# Mutations in a minibinder against a putative phosphoribosylformimino-5-aminoimidazole carboxamide ribotide isomerase

The target was a putative phosphoribosylformimino-5-aminoimidazole carboxamide ribotide isomerase from Pseudomonadota, or possibly one domain of it.

Target sequence: MPIPSAIKLHKASKTLELRYGEQSYQLSAEFLRVHSPSAEVQGHGKPILQTGKLNVGLERIEPAGNYALKLCFDDGHDSGLYTWEYLYELATRQDQLWAEYLTQLSAAGQSRDPNESVVRLIL

Starting binder sequence: GKMTEEERANLEEFRKDLKRMFGGSDFVKVRIYVFPSENGIIVAIRLETPDEILIFYDPEEVYEEYKKLIEKYEKKKAQ

In silico complex, binder last:
Amino acid sequence: MPIPSAIKLHKASKTLELRYGEQSYQLSAEFLRVHSPSAEVQGHGKPILQTGKLNVGLERIEPAGNYALKLCFDDGHDSGLYTWEYLYELATRQDQLWAEYLTQLSAAGQSRDPNESVVRLIL
Amino acid sequence: GKMTEEERANLEEFRKDLKRMFGGSDFVKVRIYVFPSENGIIVAIRLETPDEILIFYDPEEVYEEYKKLIEKYEKKKAQ
Repeated sequence: MPIPSAIKLHKASKTLELRYGEQSYQLSAEFLRVHSPSAEVQGHGKPILQTGKLNVGLERIEPAGNYALKLCFDDGHDSGLYTWEYLYELATRQDQLWAEYLTQLSAAGQSRDPNESVVRLIL
Repeated sequence: GKMTEEERANLEEFRKDLKRMFGGSDFVKVRIYVFPSENGIIVAIRLETPDEILIFYDPEEVYEEYKKLIEKYEKKKAQ
């Protein structure tokens, strides 16, 4: 299981960079937020679709023991501990996971934009 | 294994020694985490600036990056 050699939070671009030796991955705060491993998002095995998170950023990151990174988002969500294994999965599969997320939003008639979905979702 | 009081004290003293190596800066804040592991210890060094937060698990890289950040922000202060 790979542990990042370095982790960088870029506050202005809302981007988390994970470095594994010579390989580097960049993950947006929104991507991380909608895939949070917290119980509030994972719903005891039935994930709860996260909507309206377009503008969410990362406020803080901290080591959590020797096994995880704690991410604190600027919307107040700070209950997710991202294990090294989970971070690696997110980093290496992000394009697939993002495409699946967008498909789920479309199928549910929901939006990434917290202000837009209220007007368009009359079914 | 469980950590004894002596082992815990030794880790805390090690953490304090590492903290002294970086000194202090108004622009680059340093926090050092030391965790026990099956094969020894794991050290994470967290650098925080106004623009970014960096965490290193390979200590060989951190001091050079720390010096770069100090130099960057000290130049802005002098202007």

All structures and effects on binding described here were computed, and none was measured.

## Trial 1. L54F

L54F was predicted to be harmless but offered no advantage. Leucine and phenylalanine, on the binder's third strand, both lay against target K8. Binder E52 gained a salt bridge to that lysine, and binder D58 and E61 gained hydrogen bonds to target S5, without evident benefit. The starting design remained the parent.

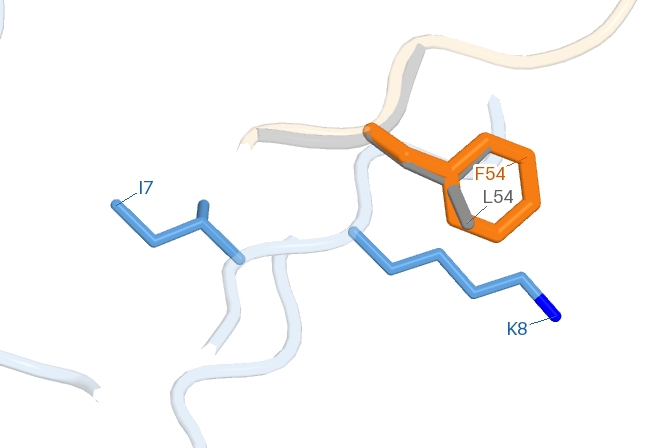
L54F beside target I7 and K8, with the old side chain in gray, the new one in orange and target residues in blue. Here and below, any dashes link polar atoms that lie close in one sampled model; only those that persist from model to model count as bonds in the text.

## Trial 2. P36Q

P36Q was level with the parent by the score and was not kept. The backbone of P36, on the binder's first strand, had formed a hydrogen bond to target N66, whereas glutamine only grazed that residue. The bond therefore appeared dispensable on its own.

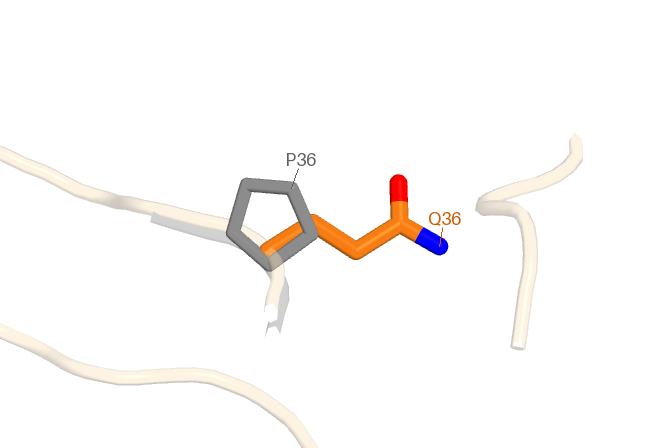
P36Q, with no target residue close enough to be drawn.

## Trial 3. I55S

I55S was predicted to be severely damaging and was rejected. On the binder's third strand, I55 had joined target I7 through a backbone hydrogen bond while its side chain rested against target I61, E62 and P63. With serine, the binder could not be placed reliably on the target. A small polar side chain probably left this partly nonpolar patch uncovered, depriving the strand pairing of support.

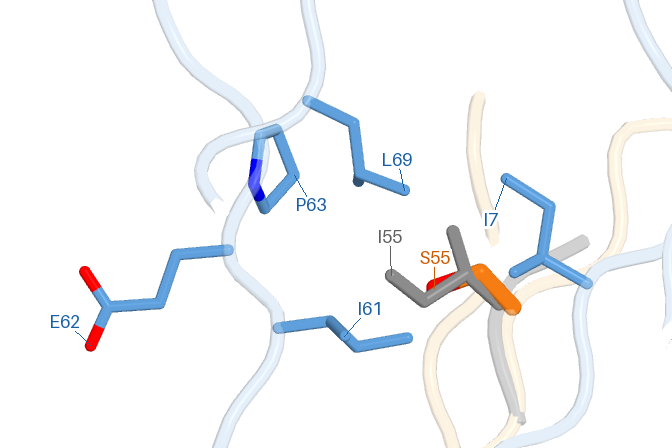
I55S with target I7, I61, E62, P63 and L69.

## Trial 4. I42L

I42L gave a better predicted binder and was carried forward. Isoleucine, on the binder's second strand, had contacted target N66; leucine kept that contact and also reached target I3. Binder D58 gained a backbone hydrogen bond with target S5, while binder E48 lost its salt bridge to target K11. Leucine branches farther from the backbone than isoleucine, which may have allowed a closer hydrophobic fit without added volume.

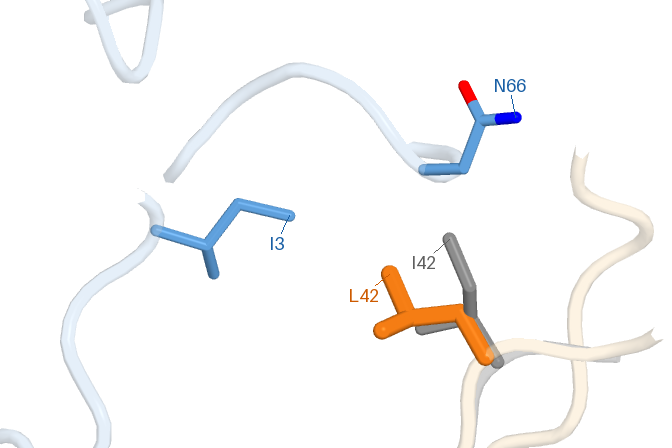
I42L with target I3 and N66.

## Trial 5. A9K

A9K was computed to be neutral relative to the I42L parent and was set aside. Neither alanine nor lysine, in the binder's first helix, engaged the target consistently, so the added charge had no evident partner across the interface.

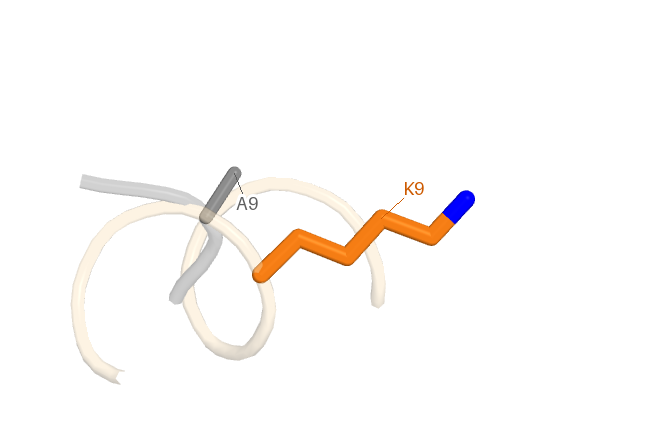
A9K, with the old binder superimposed on the new pose and no target residue near enough to show.

## Trial 6. Y33R

Y33R was predicted to be tolerated, and the parent was unchanged. The tyrosine on the binder's first strand had lain against target P63, whereas arginine made only glancing contact with target E62 and P63. Binder R31 and R46 formed salt bridges with target E62, and binder E52 gained a hydrogen bond to target H10. These polar interactions may have helped offset the reduced packing.

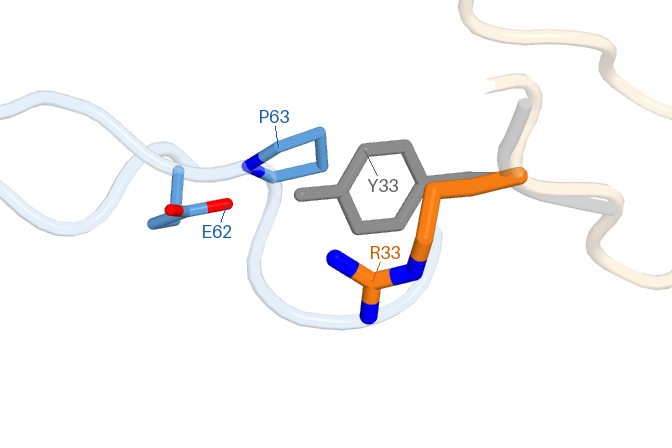
Y33R alongside target E62 and P63.

## Trial 7. I55M

By the score, I55M was neither superior nor inferior, and isoleucine was retained. Methionine preserved both the backbone hydrogen bond with target I7 and the contacts with target I61, E62 and P63. Taken with I55S, this suggested that the site needed a sizeable hydrophobic side chain but allowed some freedom in its shape.

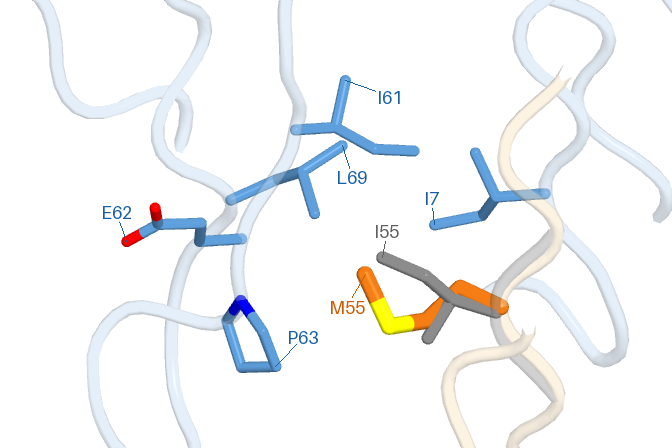
I55M with target I7, I61, E62, P63 and L69.

## Trial 8. P50D

P50D left predicted binding about the same and was not adopted. In this binder loop, proline and aspartate each only brushed target K11. Although aspartate carried a complementary charge, it formed no salt bridge with the lysine.

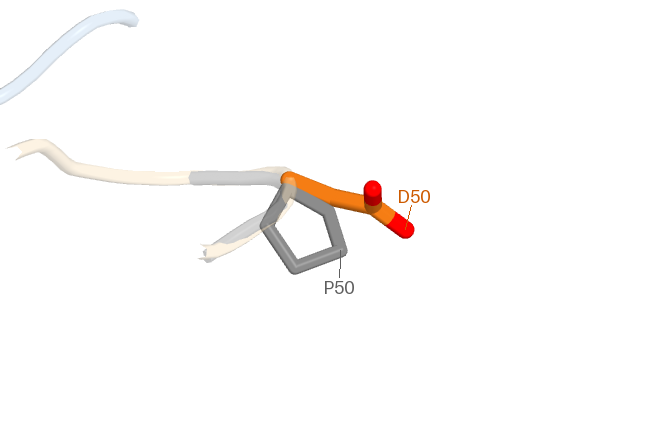
P50D, with no target residue within drawing range.

## Trial 9. E52R

The charge reversal E52R was predicted to be harmless, though it did not displace the parent. Glutamate on the binder's third strand had formed a salt bridge with target K8; arginine instead leaned against target H10. Either the new contact compensated or the bridge had contributed little, as is common for ion pairs exposed to water.

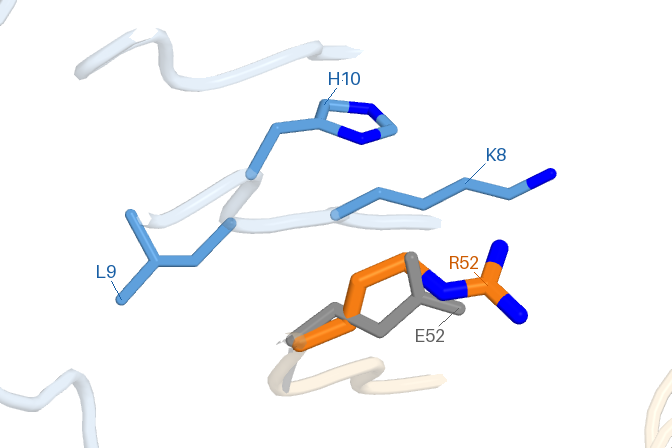
E52R beside target K8, L9 and H10.

## Trial 10. A44F

A44F yielded a comparable predicted binder and was not carried forward. Alanine on the binder's second strand had scarcely reached target P63, whereas phenylalanine contacted both P63 and W84 of the target. Binder Y33 also gained packing and a hydrogen bond with target E62, and binder F56 met target K8.

However, binder L42 lost contact with target I3, binder I55 lost contact with target E62, and the backbone hydrogen bond between binder Y57 and target S5 disappeared. The added bulk seemed to exchange one set of interactions for another.

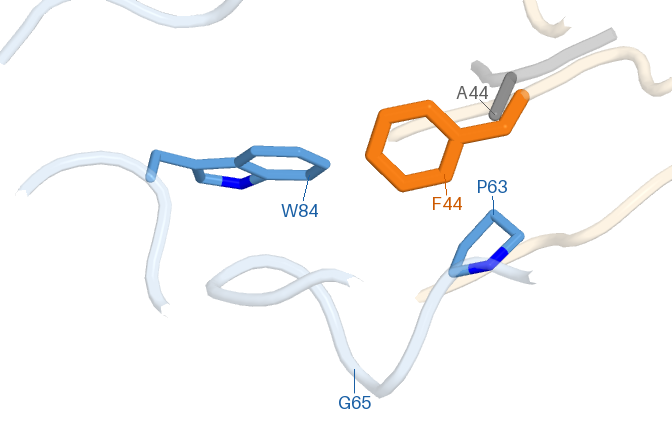
A44F with target P63, G65 and W84.

## Trial 11. E65T

E65T was computed to be favorable, making I42L/E65T the parent. The position lay in the binder's second helix, where neither glutamate nor threonine made sustained contact with the target. Elsewhere, the salt bridge between binder E48 and target K11 returned. An indirect effect was possible, but the contacts did not reveal how the mutation acted.

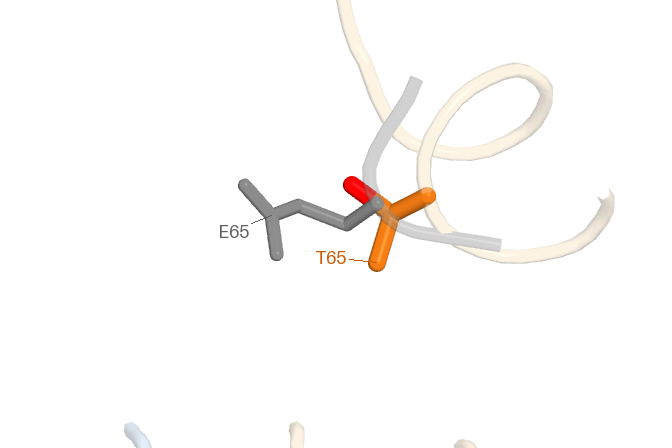
E65T, with no target residue near enough to be drawn.

## Trial 12. L54F

Repeated in the I42L/E65T parent, L54F was again predicted to be tolerated without benefit and was not kept. Both side chains rested against target K8, and binder E52 gained a contact with target H10. The lysine's aliphatic stem apparently suited leucine and an aromatic ring about equally.

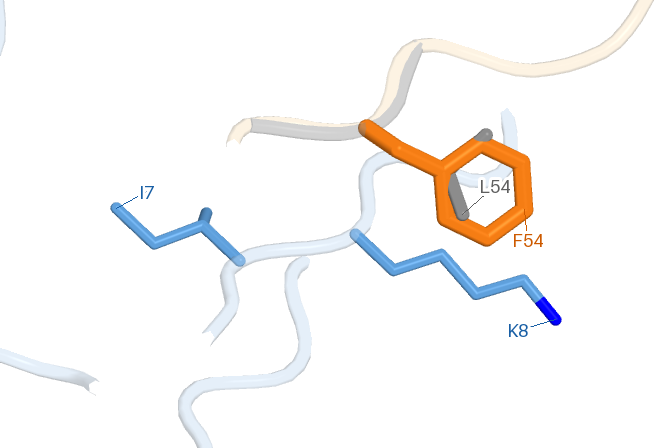
L54F next to target I7 and K8.

## Trial 13. Y33I

Y33I was inferior by the score and was discarded. Isoleucine still contacted target P63, but binder I55 lost contact with target E62, and binder E48 lost its salt bridge to target K11. Binder R31 and R46 gained salt bridges to target E62, as with Y33R, so those bridges did not ensure compensation. A short, β-branched residue may have fitted less well than tyrosine or arginine, both longer and ending in planar groups, although arginine was tested in an earlier parent.

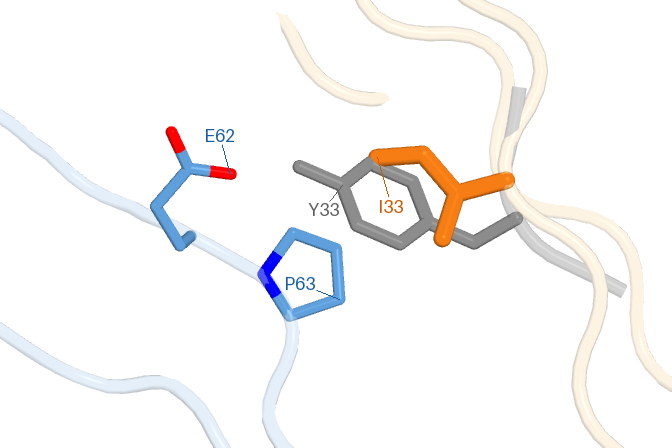
Y33I alongside target E62 and P63.

## Trial 14. D58E

D58E was computed to be neutral, and aspartate stayed. In the loop after the binder's third strand, both acidic residues contacted target S5 and formed a backbone hydrogen bond with it. That bond did not involve the side chain, which probably explained why an extra methylene made little difference.

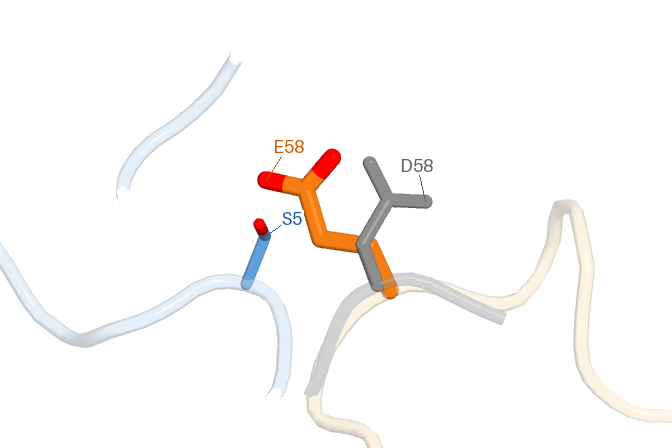
D58E beside target S5.

## Trial 15. S37A

With S37A, the design matched the parent by the score and did not replace it. Serine in this binder loop had no persistent target partner, and alanine came only marginally into contact with target N66. The hydroxyl group thus seemed unimportant to the interface.

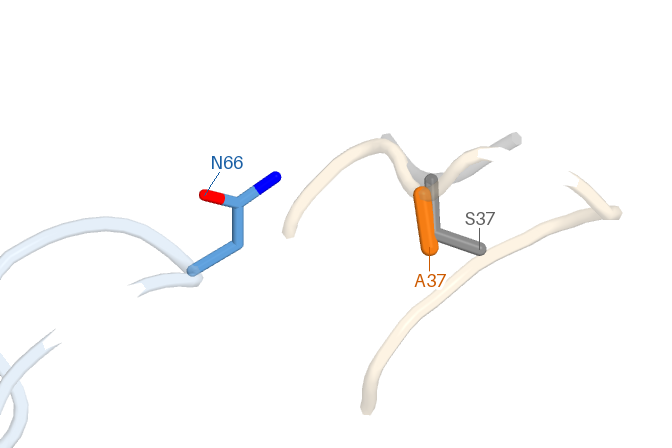
S37A near target N66.

## Trial 16. D58P

D58P produced a far poorer predicted binder and was rejected. Both the packing and the backbone hydrogen bond with target S5 disappeared, leaving proline without a stable partner. Proline lacks an amide hydrogen and restricts backbone geometry, either of which could have disrupted the end of the strand pairing. Together with D58E, this suggested that the backbone mattered more here than side-chain length.

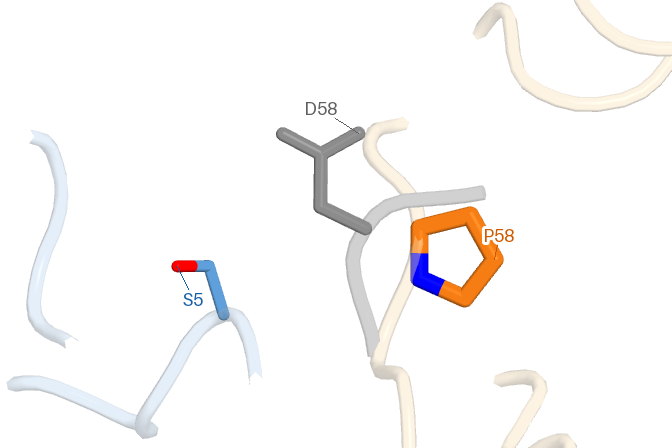
D58P beside target S5.

## Trial 17. L42W

L42W was computed to be strongly unfavorable, so leucine was retained. Tryptophan kept the contact with target N66 but exchanged target I3 for W84. Binder F35 lost its contacts with target P63 and N66, and binder P36 lost its backbone hydrogen bond to target N66.

The indole was probably too large for a space that accommodated isoleucine and leucine, and may have pushed the binder's first strand away. Because P36Q had shed the same hydrogen bond without penalty, the lost packing was the likelier cause.

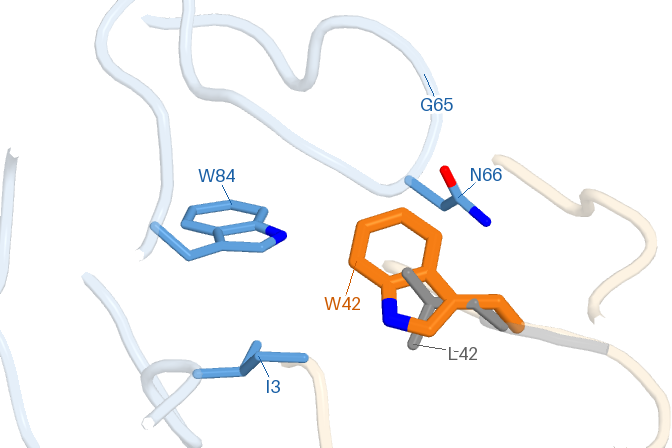
L42W with target I3, G65, N66 and W84.

## Trial 18. T49W

T49W was predicted to be harmful and was not kept. Threonine, at the end of the binder's second strand, had lightly touched target K11, whereas tryptophan found no lasting contact. Binder E48 lost its salt bridge to that lysine, and binder I53 no longer lay against it. The bulky ring may have disturbed the binder residues around target K11 while contributing nothing itself. New packing and a hydrogen bond between binder E61 and target S5 did not compensate.

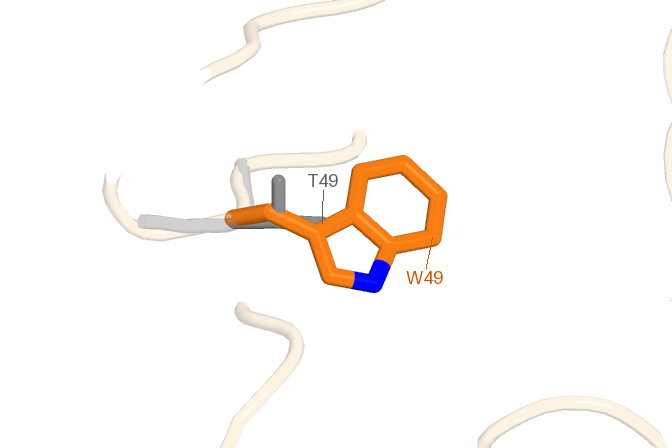
T49W, with no target residue close enough to show.

## Final design and predicted preferences of the target

The best design was I42L/E65T, which was a better predicted binder than the starting design and had a confidently modelled interface.

Final binder sequence: GKMTEEERANLEEFRKDLKRMFGGSDFVKVRIYVFPSENGILVAIRLETPDEILIFYDPEEVYETYKKLIEKYEKKKAQ

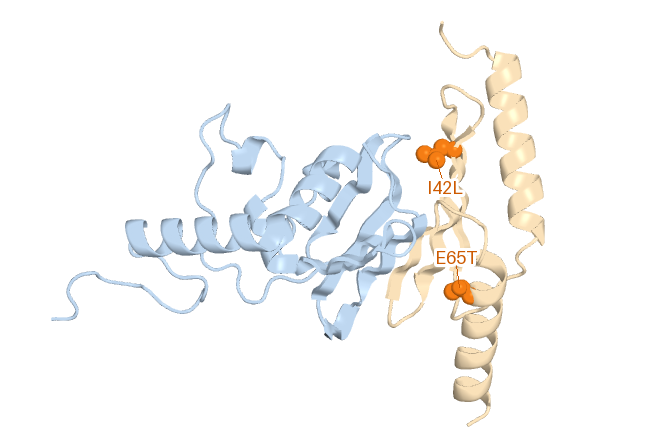
The final complex, with the target in pale blue, the binder in pale orange and the I42L/E65T side chains as orange spheres.

The predictions favored a binder that paired its third strand and flanking loops with the target's backbone: binder D51 with target K11, I53 with L9, I55 with I7, and both Y57 and D58 with S5. Side chains reinforced this pairing, with binder I53 against target L9, K11, R60 and I61, and binder Y57 against target I3 and W84. Binder Y33, F35 and I55 converged on target P63.

Among the residues tested, the predictions favored a sizeable hydrophobic side chain, isoleucine or methionine, at binder position 55 and a medium aliphatic one, preferably leucine, at 42. Position 33 accepted tyrosine or arginine, and position 58 accepted either acidic residue. Threonine was preferred to glutamate at 65 for reasons that remained unclear, while changes at 9, 36, 37, 44, 50, 52 and 54 made little difference.

The predictions weighed most heavily against small, polar serine at binder position 55, backbone-constraining proline at 58 and bulky tryptophan at 42, and less severely against isoleucine at 33 and tryptophan at 49.